The target is a DUF771 domain-containing protein from Carnobacteriaceae, possibly just one domain of it.

Target sequence (residues cited without a prefix): MQTLDIQVQVPEDHVLIKRTELDELKNNDLTGKVWEMKDLSQATRRSADWLKEYILYPYRSDLEAFVKYPRGKGDRWKFGAKQMSRWLEDHLEEVM

Starting antibody Fv (heavy chain H: and light chain L:, each numbered sequentially): VH: QVQLQQSGSEMARPGASVKLPCKASGDDFDSYGTHWVKQRHGHGPEWIGNIWINDENTNYAEKFKNKVTLTVDRSSRTVYMHLSRLTSEDSAVYYCTRFEGGLNQHYWGQGTSLTVSS VL: DILMTQTPLSLPVSLGDQASISCRSSQNFKSKLLLVGFEWYLQRPGQSPKLLIYKVSNRASGVPDRFSGSGSGTDFTLKISRVEAEDLGIYYCFQSVGKPPTFGGGTKLEIK

Computed backbone of the complex, before any changes:
Amino acid sequence: MQTLDIQVQVPEDHVLIKRTELDELKNNDLTGKVWEMKDLSQATRRSADWLKEYILYPYRSDLEAFVKYPRGKGDRWKFGAKQMSRWLEDHLEEVM
Amino acid sequence: QVQLQQSGSEMARPGASVKLPCKASGDDFDSYGTHWVKQRHGHGPEWIGNIWINDENTNYAEKFKNKVTLTVDRSSRTVYMHLSRLTSEDSAVYYCTRFEGGLNQHYWGQGTSLTVSS
Amino acid sequence: DILMTQTPLSLPVSLGDQASISCRSSQNFKSKLLLVGFEWYLQRPGQSPKLLIYKVSNRASGVPDRFSGSGSGTDFTLKISRVEAEDLGIYYCFQSVGKPPTFGGGTKLEIK
Repeated sequence: MQTLDIQVQVPEDHVLIKRTELDELKNNDLTGKVWEMKDLSQATRRSADWLKEYILYPYRSDLEAFVKYPRGKGDRWKFGAKQMSRWLEDHLEEVM
Repeated sequence: QVQLQQSGSEMARPGASVKLPCKASGDDFDSYGTHWVKQRHGHGPEWIGNIWINDENTNYAEKFKNKVTLTVDRSSRTVYMHLSRLTSEDSAVYYCTRFEGGLNQHYWGQGTSLTVSS
Repeated sequence: DILMTQTPLSLPVSLGDQASISCRSSQNFKSKLLLVGFEWYLQRPGQSPKLLIYKVSNRASGVPDRFSGSGSGTDFTLKISRVEAEDLGIYYCFQSVGKPPTFGGGTKLEIK
């Protein structure tokens, strides 16, 4: 494996931040983002099976507008991140 | 309205395999998971595993991972539980069910009584 | 696995009595979101289990209002205000919050 040694100067009008801090700033804006199941699990702190059992299938008629349900073996879940987050916030009482 | 139809009785020899059907009727066959429960005579129920119809994703309790395989045939609207290398400890009633996660109605099959004897 | 411990194991009653069945989980269900997975079942002789209570305290469809559930954390209770003959059988608590889902050991409600 080749390695490349580089030197990077930071201009006075720029700062170095950790990649994790940059990612956190970007993740606060959900517009246009597509979540997969692991993103939804992380955001809700619930397992995929819990989410399927208590949210995704019981509320399918609400969610189909912005959630792609798998259509066969190996097909993947996809979520409109902003729409899904808003739906969860609006329905906290029902799922709680 | 959902109904889960199971066979009433099944017999098998030790060491054989058996395939227990659970046929769903009603509209939303592929909108829920199908769960399986074992109940030996005189004992409480044990959860075996489930299958999500849409993606065929399966989960098993650790105790059953090497005993049970769940499959689905969408054309017949039937979930199958495959039991392998049968022993007398596999003699039990096996239920299929749709728990419907936190909703006011669950659906249970009437159960299949499996007898394993030589 | 989450252990669900029911007491008593057997509960003899007279018709019309109040009955109370306890279930203790080995894990604390700290949030209301986790409580959606706590249920009570009745299994009458020769029948499959029937859902009585879901989400700790909500009666399932067709269940009479003499059945009530309560509890939080690790301690849950099913009460029957006036026992009728049709209430006899084995009661199970159930959790589907953790993996695997687990049932309690059962409480047999029977006539003295």

All structures and binding outcomes described here were computed, not measured.

Step 1 combined H:S31N in CDR-H1 with H:N54A in CDR-H2, and the design ranked far higher than the start. The serine had only grazed Y57 and R60, whereas the longer asparagine hydrogen-bonded to R60. Alanine gave up the packing of H:N54 on Y57 and its hydrogen bonds to Y57 and the P70 backbone, but kept the backbone-to-backbone bond with G72. Nearby, H:N57 gained a hydrogen bond to K52. A smaller residue may have let CDR-H2 settle against the target's loop, though the credit could not be divided. Both replacements were kept.

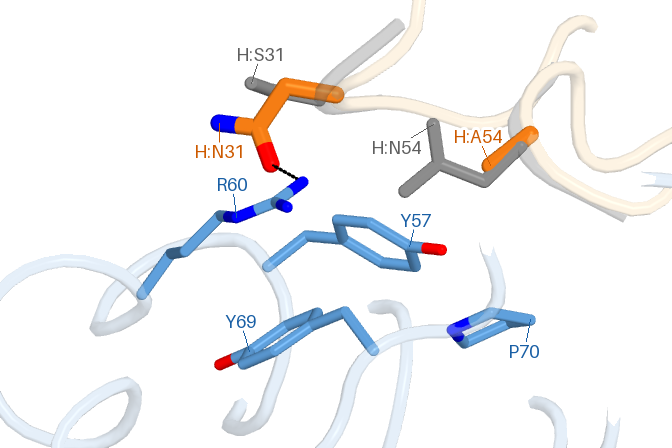
H:N54A and H:S31N near Y57, R60, Y69 and P70, with old side chains gray, new ones orange and target residues blue. Each close-up shows one of several predicted models, with close polar atoms joined by dashes; some don't hold up in repeat predictions, and the text doesn't count them.

With H:N31R and H:A54I in step 2, the modelled interface deteriorated sharply. Arginine packed on Y57 and hydrogen-bonded to its backbone, but the bond to R60, itself positively charged, was gone. Isoleucine packed on R71 and lost the G72 backbone bond, perhaps because its branched side chain held the loops apart. Neither was retained.

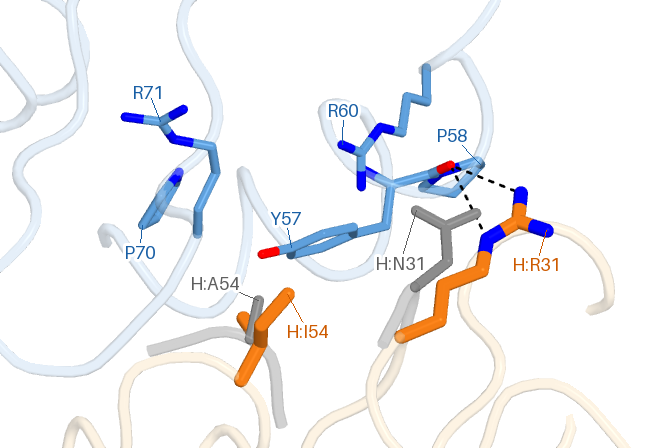
H:A54I and H:N31R with Y57, P58, R60, P70 and R71.

Step 3, H:W52K with H:F99Y in CDR-H3, ranked far below the best design so far and yielded no reliable binding geometry. The tryptophan had hydrogen-bonded to D49 and lain against K52, E53 and Y57, while H:F99 had rested on E53. A flexible lysine probably could not stand in for that broad ring, although the tyrosine may have contributed. The pair was dropped.

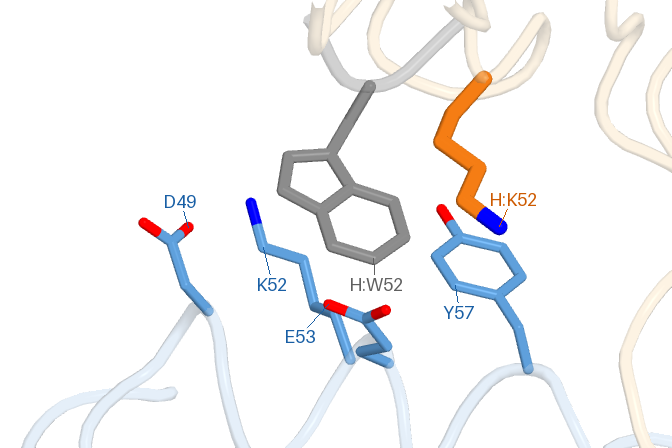
H:W52K among D49, K52, E53 and Y57.

H:G101A, in step 4, was predicted to destabilize the complex. This CDR-H3 glycine had made only glancing contact with E53 and P58, and alanine packed on Y54. The added contact did not explain the loss; the methyl group may have restricted the loop as it was then arranged. Glycine stayed.

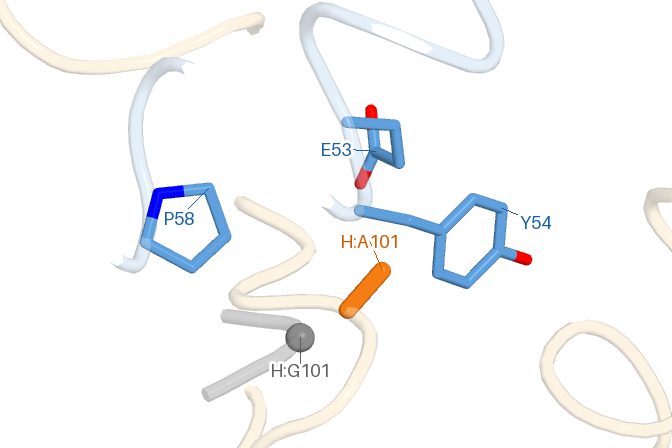
H:G101A beside E53, Y54 and P58.

In step 5, the neighboring replacement H:G102K improved the modelled interface. Glycine had merely brushed P58, but lysine reached Y59 and packed on it, plausibly because its long aliphatic stem suits an aromatic surface. H:F99 also picked up Y54, L:L33 lost W50, and L:K55 moved its hydrogen bond from the backbone of V95 to that of M96. This became the best design so far.

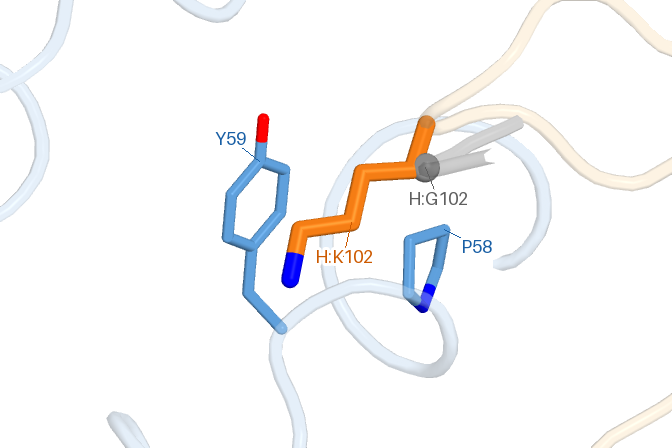
H:G102K next to P58 and Y59.

Step 6 paired H:T34I in CDR-H1 with H:F99P and ranked higher. Neither threonine nor isoleucine touched the target consistently, and proline gave up phenylalanine's packing on E53 and Y54, retaining only a slight contact with E53. Instead, H:L103 packed on Y54 and P58, and L:L33 regained W50. H:N31 lost its packing on Y57, and the hydrogen bonds from H:N50 to D49 and from L:K55 to the M96 backbone disappeared. Any benefit was probably indirect, through the shape or support of the loops. Both replacements were carried forward.

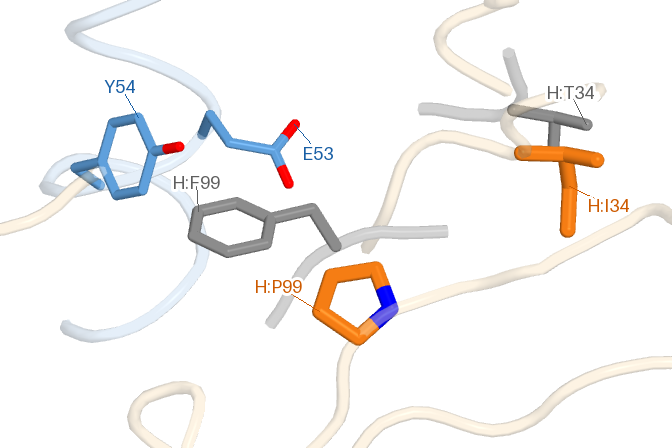
H:F99P and H:T34I, shown with E53 and Y54.

After H:D55H in step 7, the design ranked far lower, and no dependable pose emerged. This CDR-H2 aspartate had packed on P70 and, in the starting design, had also formed a salt bridge with K52. With K52 and K73 nearby, a small acidic side chain probably suited the site better than a bulkier, mostly neutral ring. The aspartate remained.

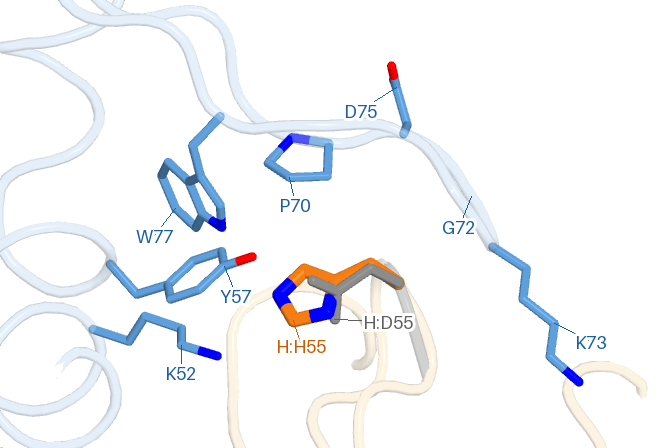
H:D55H amid K52, Y57, P70, G72, K73, D75 and W77.

Step 8 brought together H:P99F and the CDR-L1 replacement L:V36I, leaving the rank essentially unchanged. Phenylalanine again packed on E53 and Y54 and the bond from H:N50 to D49 returned, but H:L103 lost Y54 and P58. Isoleucine kept valine's contacts with W50 and Y54 and extended to M96, so this hydrophobic patch appeared to accept either residue. The best design so far stood.

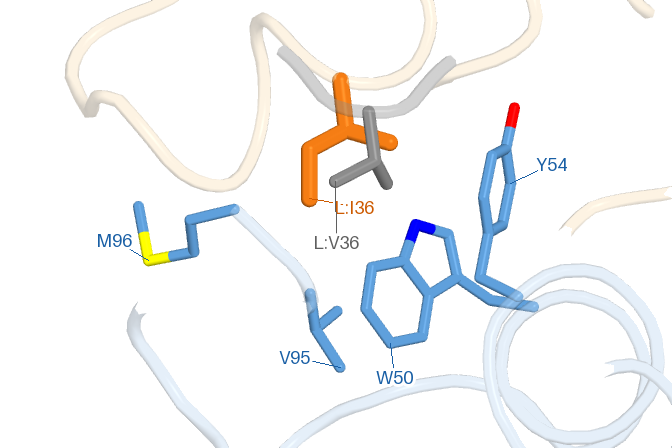
L:V36I against W50, Y54, V95 and M96.

H:W52L and H:L103F, in step 9, were predicted to destabilize the complex severely. Leucine still packed on K52, E53 and Y57 but could not supply the indole's hydrogen bond to D49, and phenylalanine kept Y54 without P58. The binder shifted, and CDR-H2 lost its hold on the target's loop: H:A54 on G72, H:D55 on P70 and H:E56 on K73. New hydrogen bonds from H:N50 to E53 and from L:K55 to the E94 backbone, plus packing of H:A54 on Y57, did not compensate. As in step 3, removing the tryptophan was a likely but unisolated cause. Both replacements were discarded.

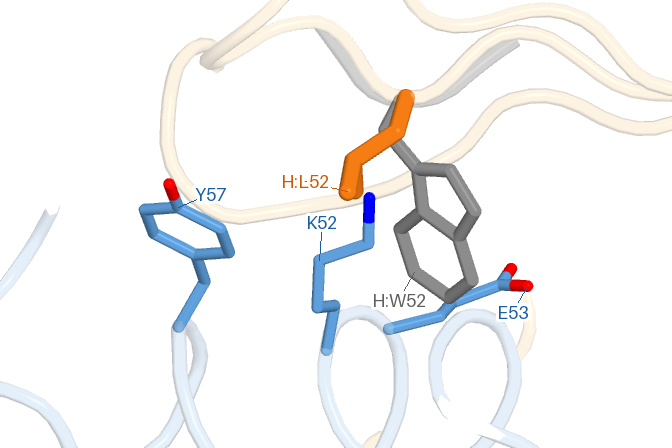
H:W52L with K52, E53 and Y57, the old binder laid onto the new pose.

Step 10 introduced H:N31Y, and the modelled interface deteriorated. Tyrosine preserved the hydrogen bond to R60 and also packed on that residue, so the contacts offered no explanation. Together with step 2, the result suggested that a compact polar residue fitted here better than a large one. Asparagine was kept.

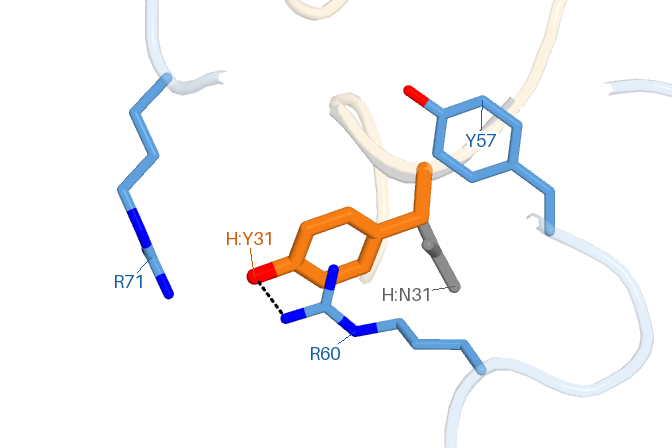
H:N31Y near Y57, R60 and R71.

The combination of H:D55L and H:L103V in step 11 ranked far lower, with no placement on the target that could be trusted. Leucine removed the negative charge beside P70, and the shorter valine may have been unable to span Y54 and P58 as H:L103 had. Step 7 made the loss of aspartate a plausible cause on its own. Neither replacement was adopted.

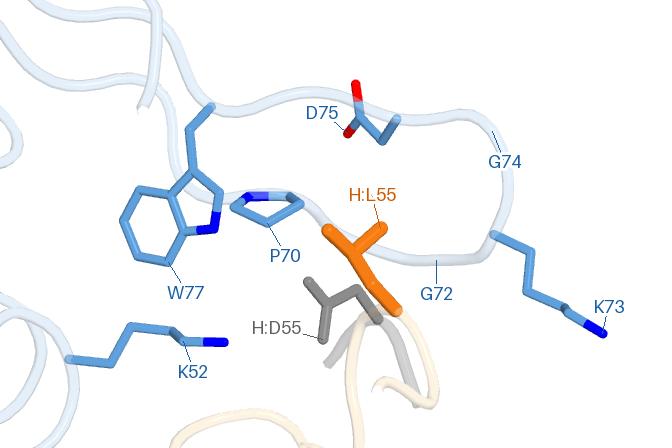
H:D55L with K52, W77 and residues of the P70 to D75 loop.

In step 12, H:A54Q with H:D55V also fell far down the ranking, and the model settled on no credible complex. Both original residues had packed on P70, with H:A54 also making the G72 backbone bond. Added bulk at the first position and a branched, uncharged side chain at the second may each have disturbed this close fit. The pair was set aside.

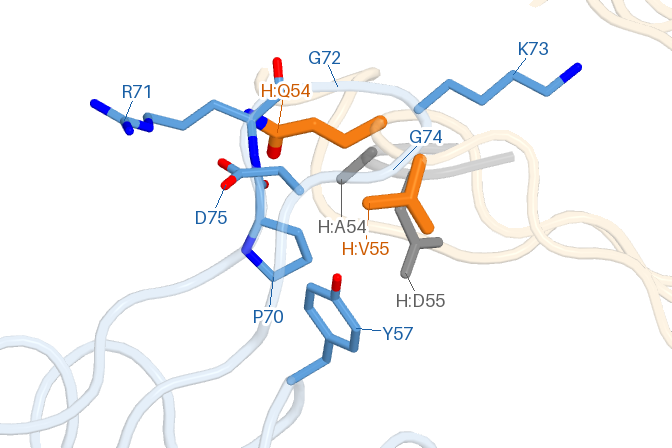
H:D55V and H:A54Q with Y57 and the P70 to D75 loop, the variant laid onto the earlier design's pose.

Step 13 revisited H:G101A, which this time made no appreciable difference to the rank. Glycine and alanine alike only skimmed P58. The contrast with step 4 suggested that tolerance for the methyl group depended on the surrounding loop, which had since acquired H:K102 and H:P99. Glycine was left in place.

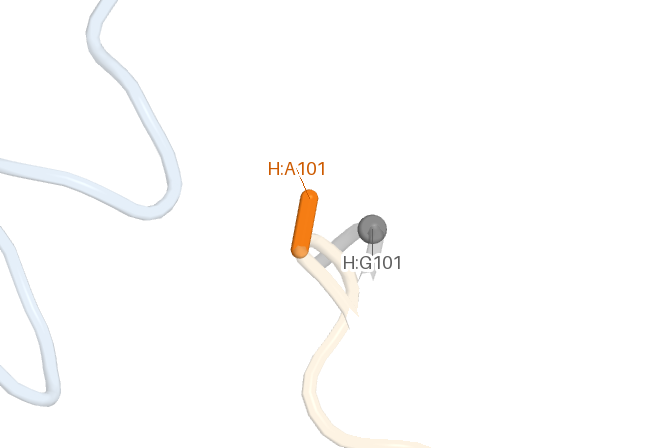
H:G101A, with no target residue close enough to be drawn.

The modelled interface held steady in step 14 with H:E56D and H:N59S, both in CDR-H2. Aspartate packed on K73 as glutamate had, and serine took over the hydrogen bond to D49. In the light chain, contact with R46 passed from L:L33 to L:L34. The shorter side chains apparently did the same jobs, and they were not carried forward.

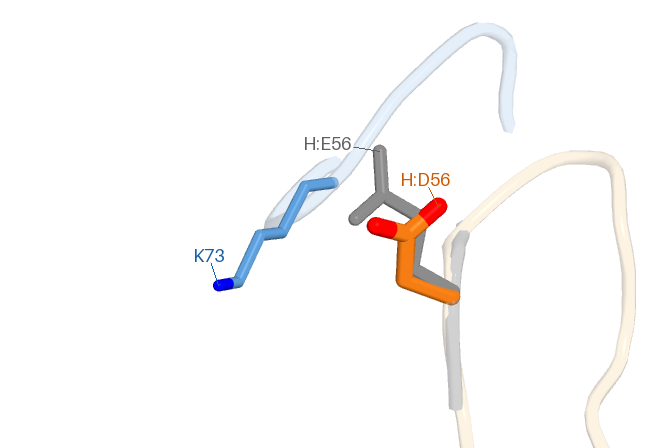
H:E56D beside K73.

Step 15 applied H:P99F alone, and it ranked about level with the best design so far. Phenylalanine recovered E53 and Y54, H:W52 gained packing on D49 and H:K102 on P58, while H:L103 lost Y54 and P58 and L:L33 lost W50. As in step 8, H:F99 and H:L103 seemed to be alternative ways of covering Y54. Since undoing the proline cost nothing evident, the gain in step 6 may have owed more to H:T34I. Proline stayed.

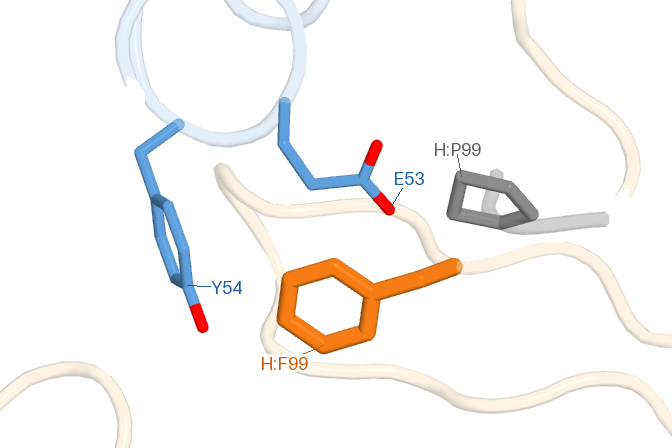
H:P99F with E53 and Y54.

The best design overall was the one from step 6, carrying H:S31N, H:T34I, H:N54A, H:F99P and H:G102K. It ranked far above the start, and its interface was predicted with confidence.

Final sequence: VH: QVQLQQSGSEMARPGASVKLPCKASGDDFDNYGIHWVKQRHGHGPEWIGNIWIADENTNYAEKFKNKVTLTVDRSSRTVYMHLSRLTSEDSAVYYCTRPEGKLNQHYWGQGTSLTVSS VL: DILMTQTPLSLPVSLGDQASISCRSSQNFKSKLLLVGFEWYLQRPGQSPKLLIYKVSNRASGVPDRFSGSGSGTDFTLKISRVEAEDLGIYYCFQSVGKPPTFGGGTKLEIK

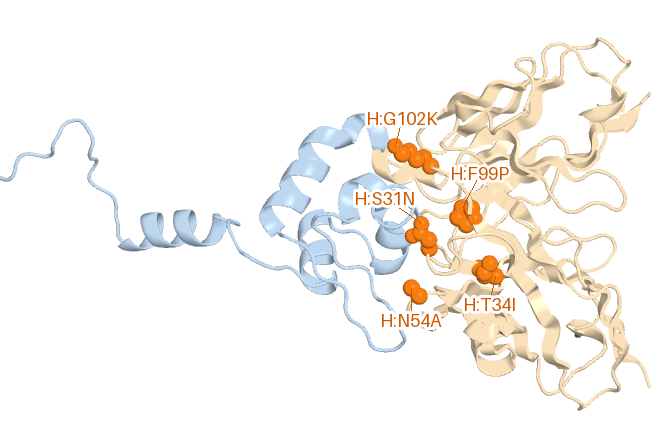
The whole final complex, with the target pale blue, the binder pale orange and side chains that differ from the start as orange spheres.

On this target, the predictions favored a CDR-H2 built around tryptophan at H:52, which covered K52, E53 and Y57 and bonded to D49. Next to it they favored a small alanine at H:54, with its backbone paired to G72, and aspartate at H:55 against P70. Shorter side chains of similar polarity were tolerated at H:56 and H:59. Elsewhere, the preferred design had a compact hydrogen-bonding residue at H:31 for R60, a long side chain at H:102 for Y59, and isoleucine at H:34, apparently as internal support. Y54 could be covered by either H:L103 or H:F99.

The hydrophobic patch of W50, Y54 and M96 was met by aliphatic residues, leucine at L:33 and valine or isoleucine at L:36. The hydrogen bonds from H:H35 to E53 and from L:S96 to Y54, and the salt bridge from L:K99 to D49, were present in both the starting and final models but were never tested by replacement. The predictions argued against removing H:W52 or H:D55 and against large residues at H:31 or H:54, although only H:D55H and H:N31Y showed this in isolation. An extra contact was not in itself enough to improve predicted binding.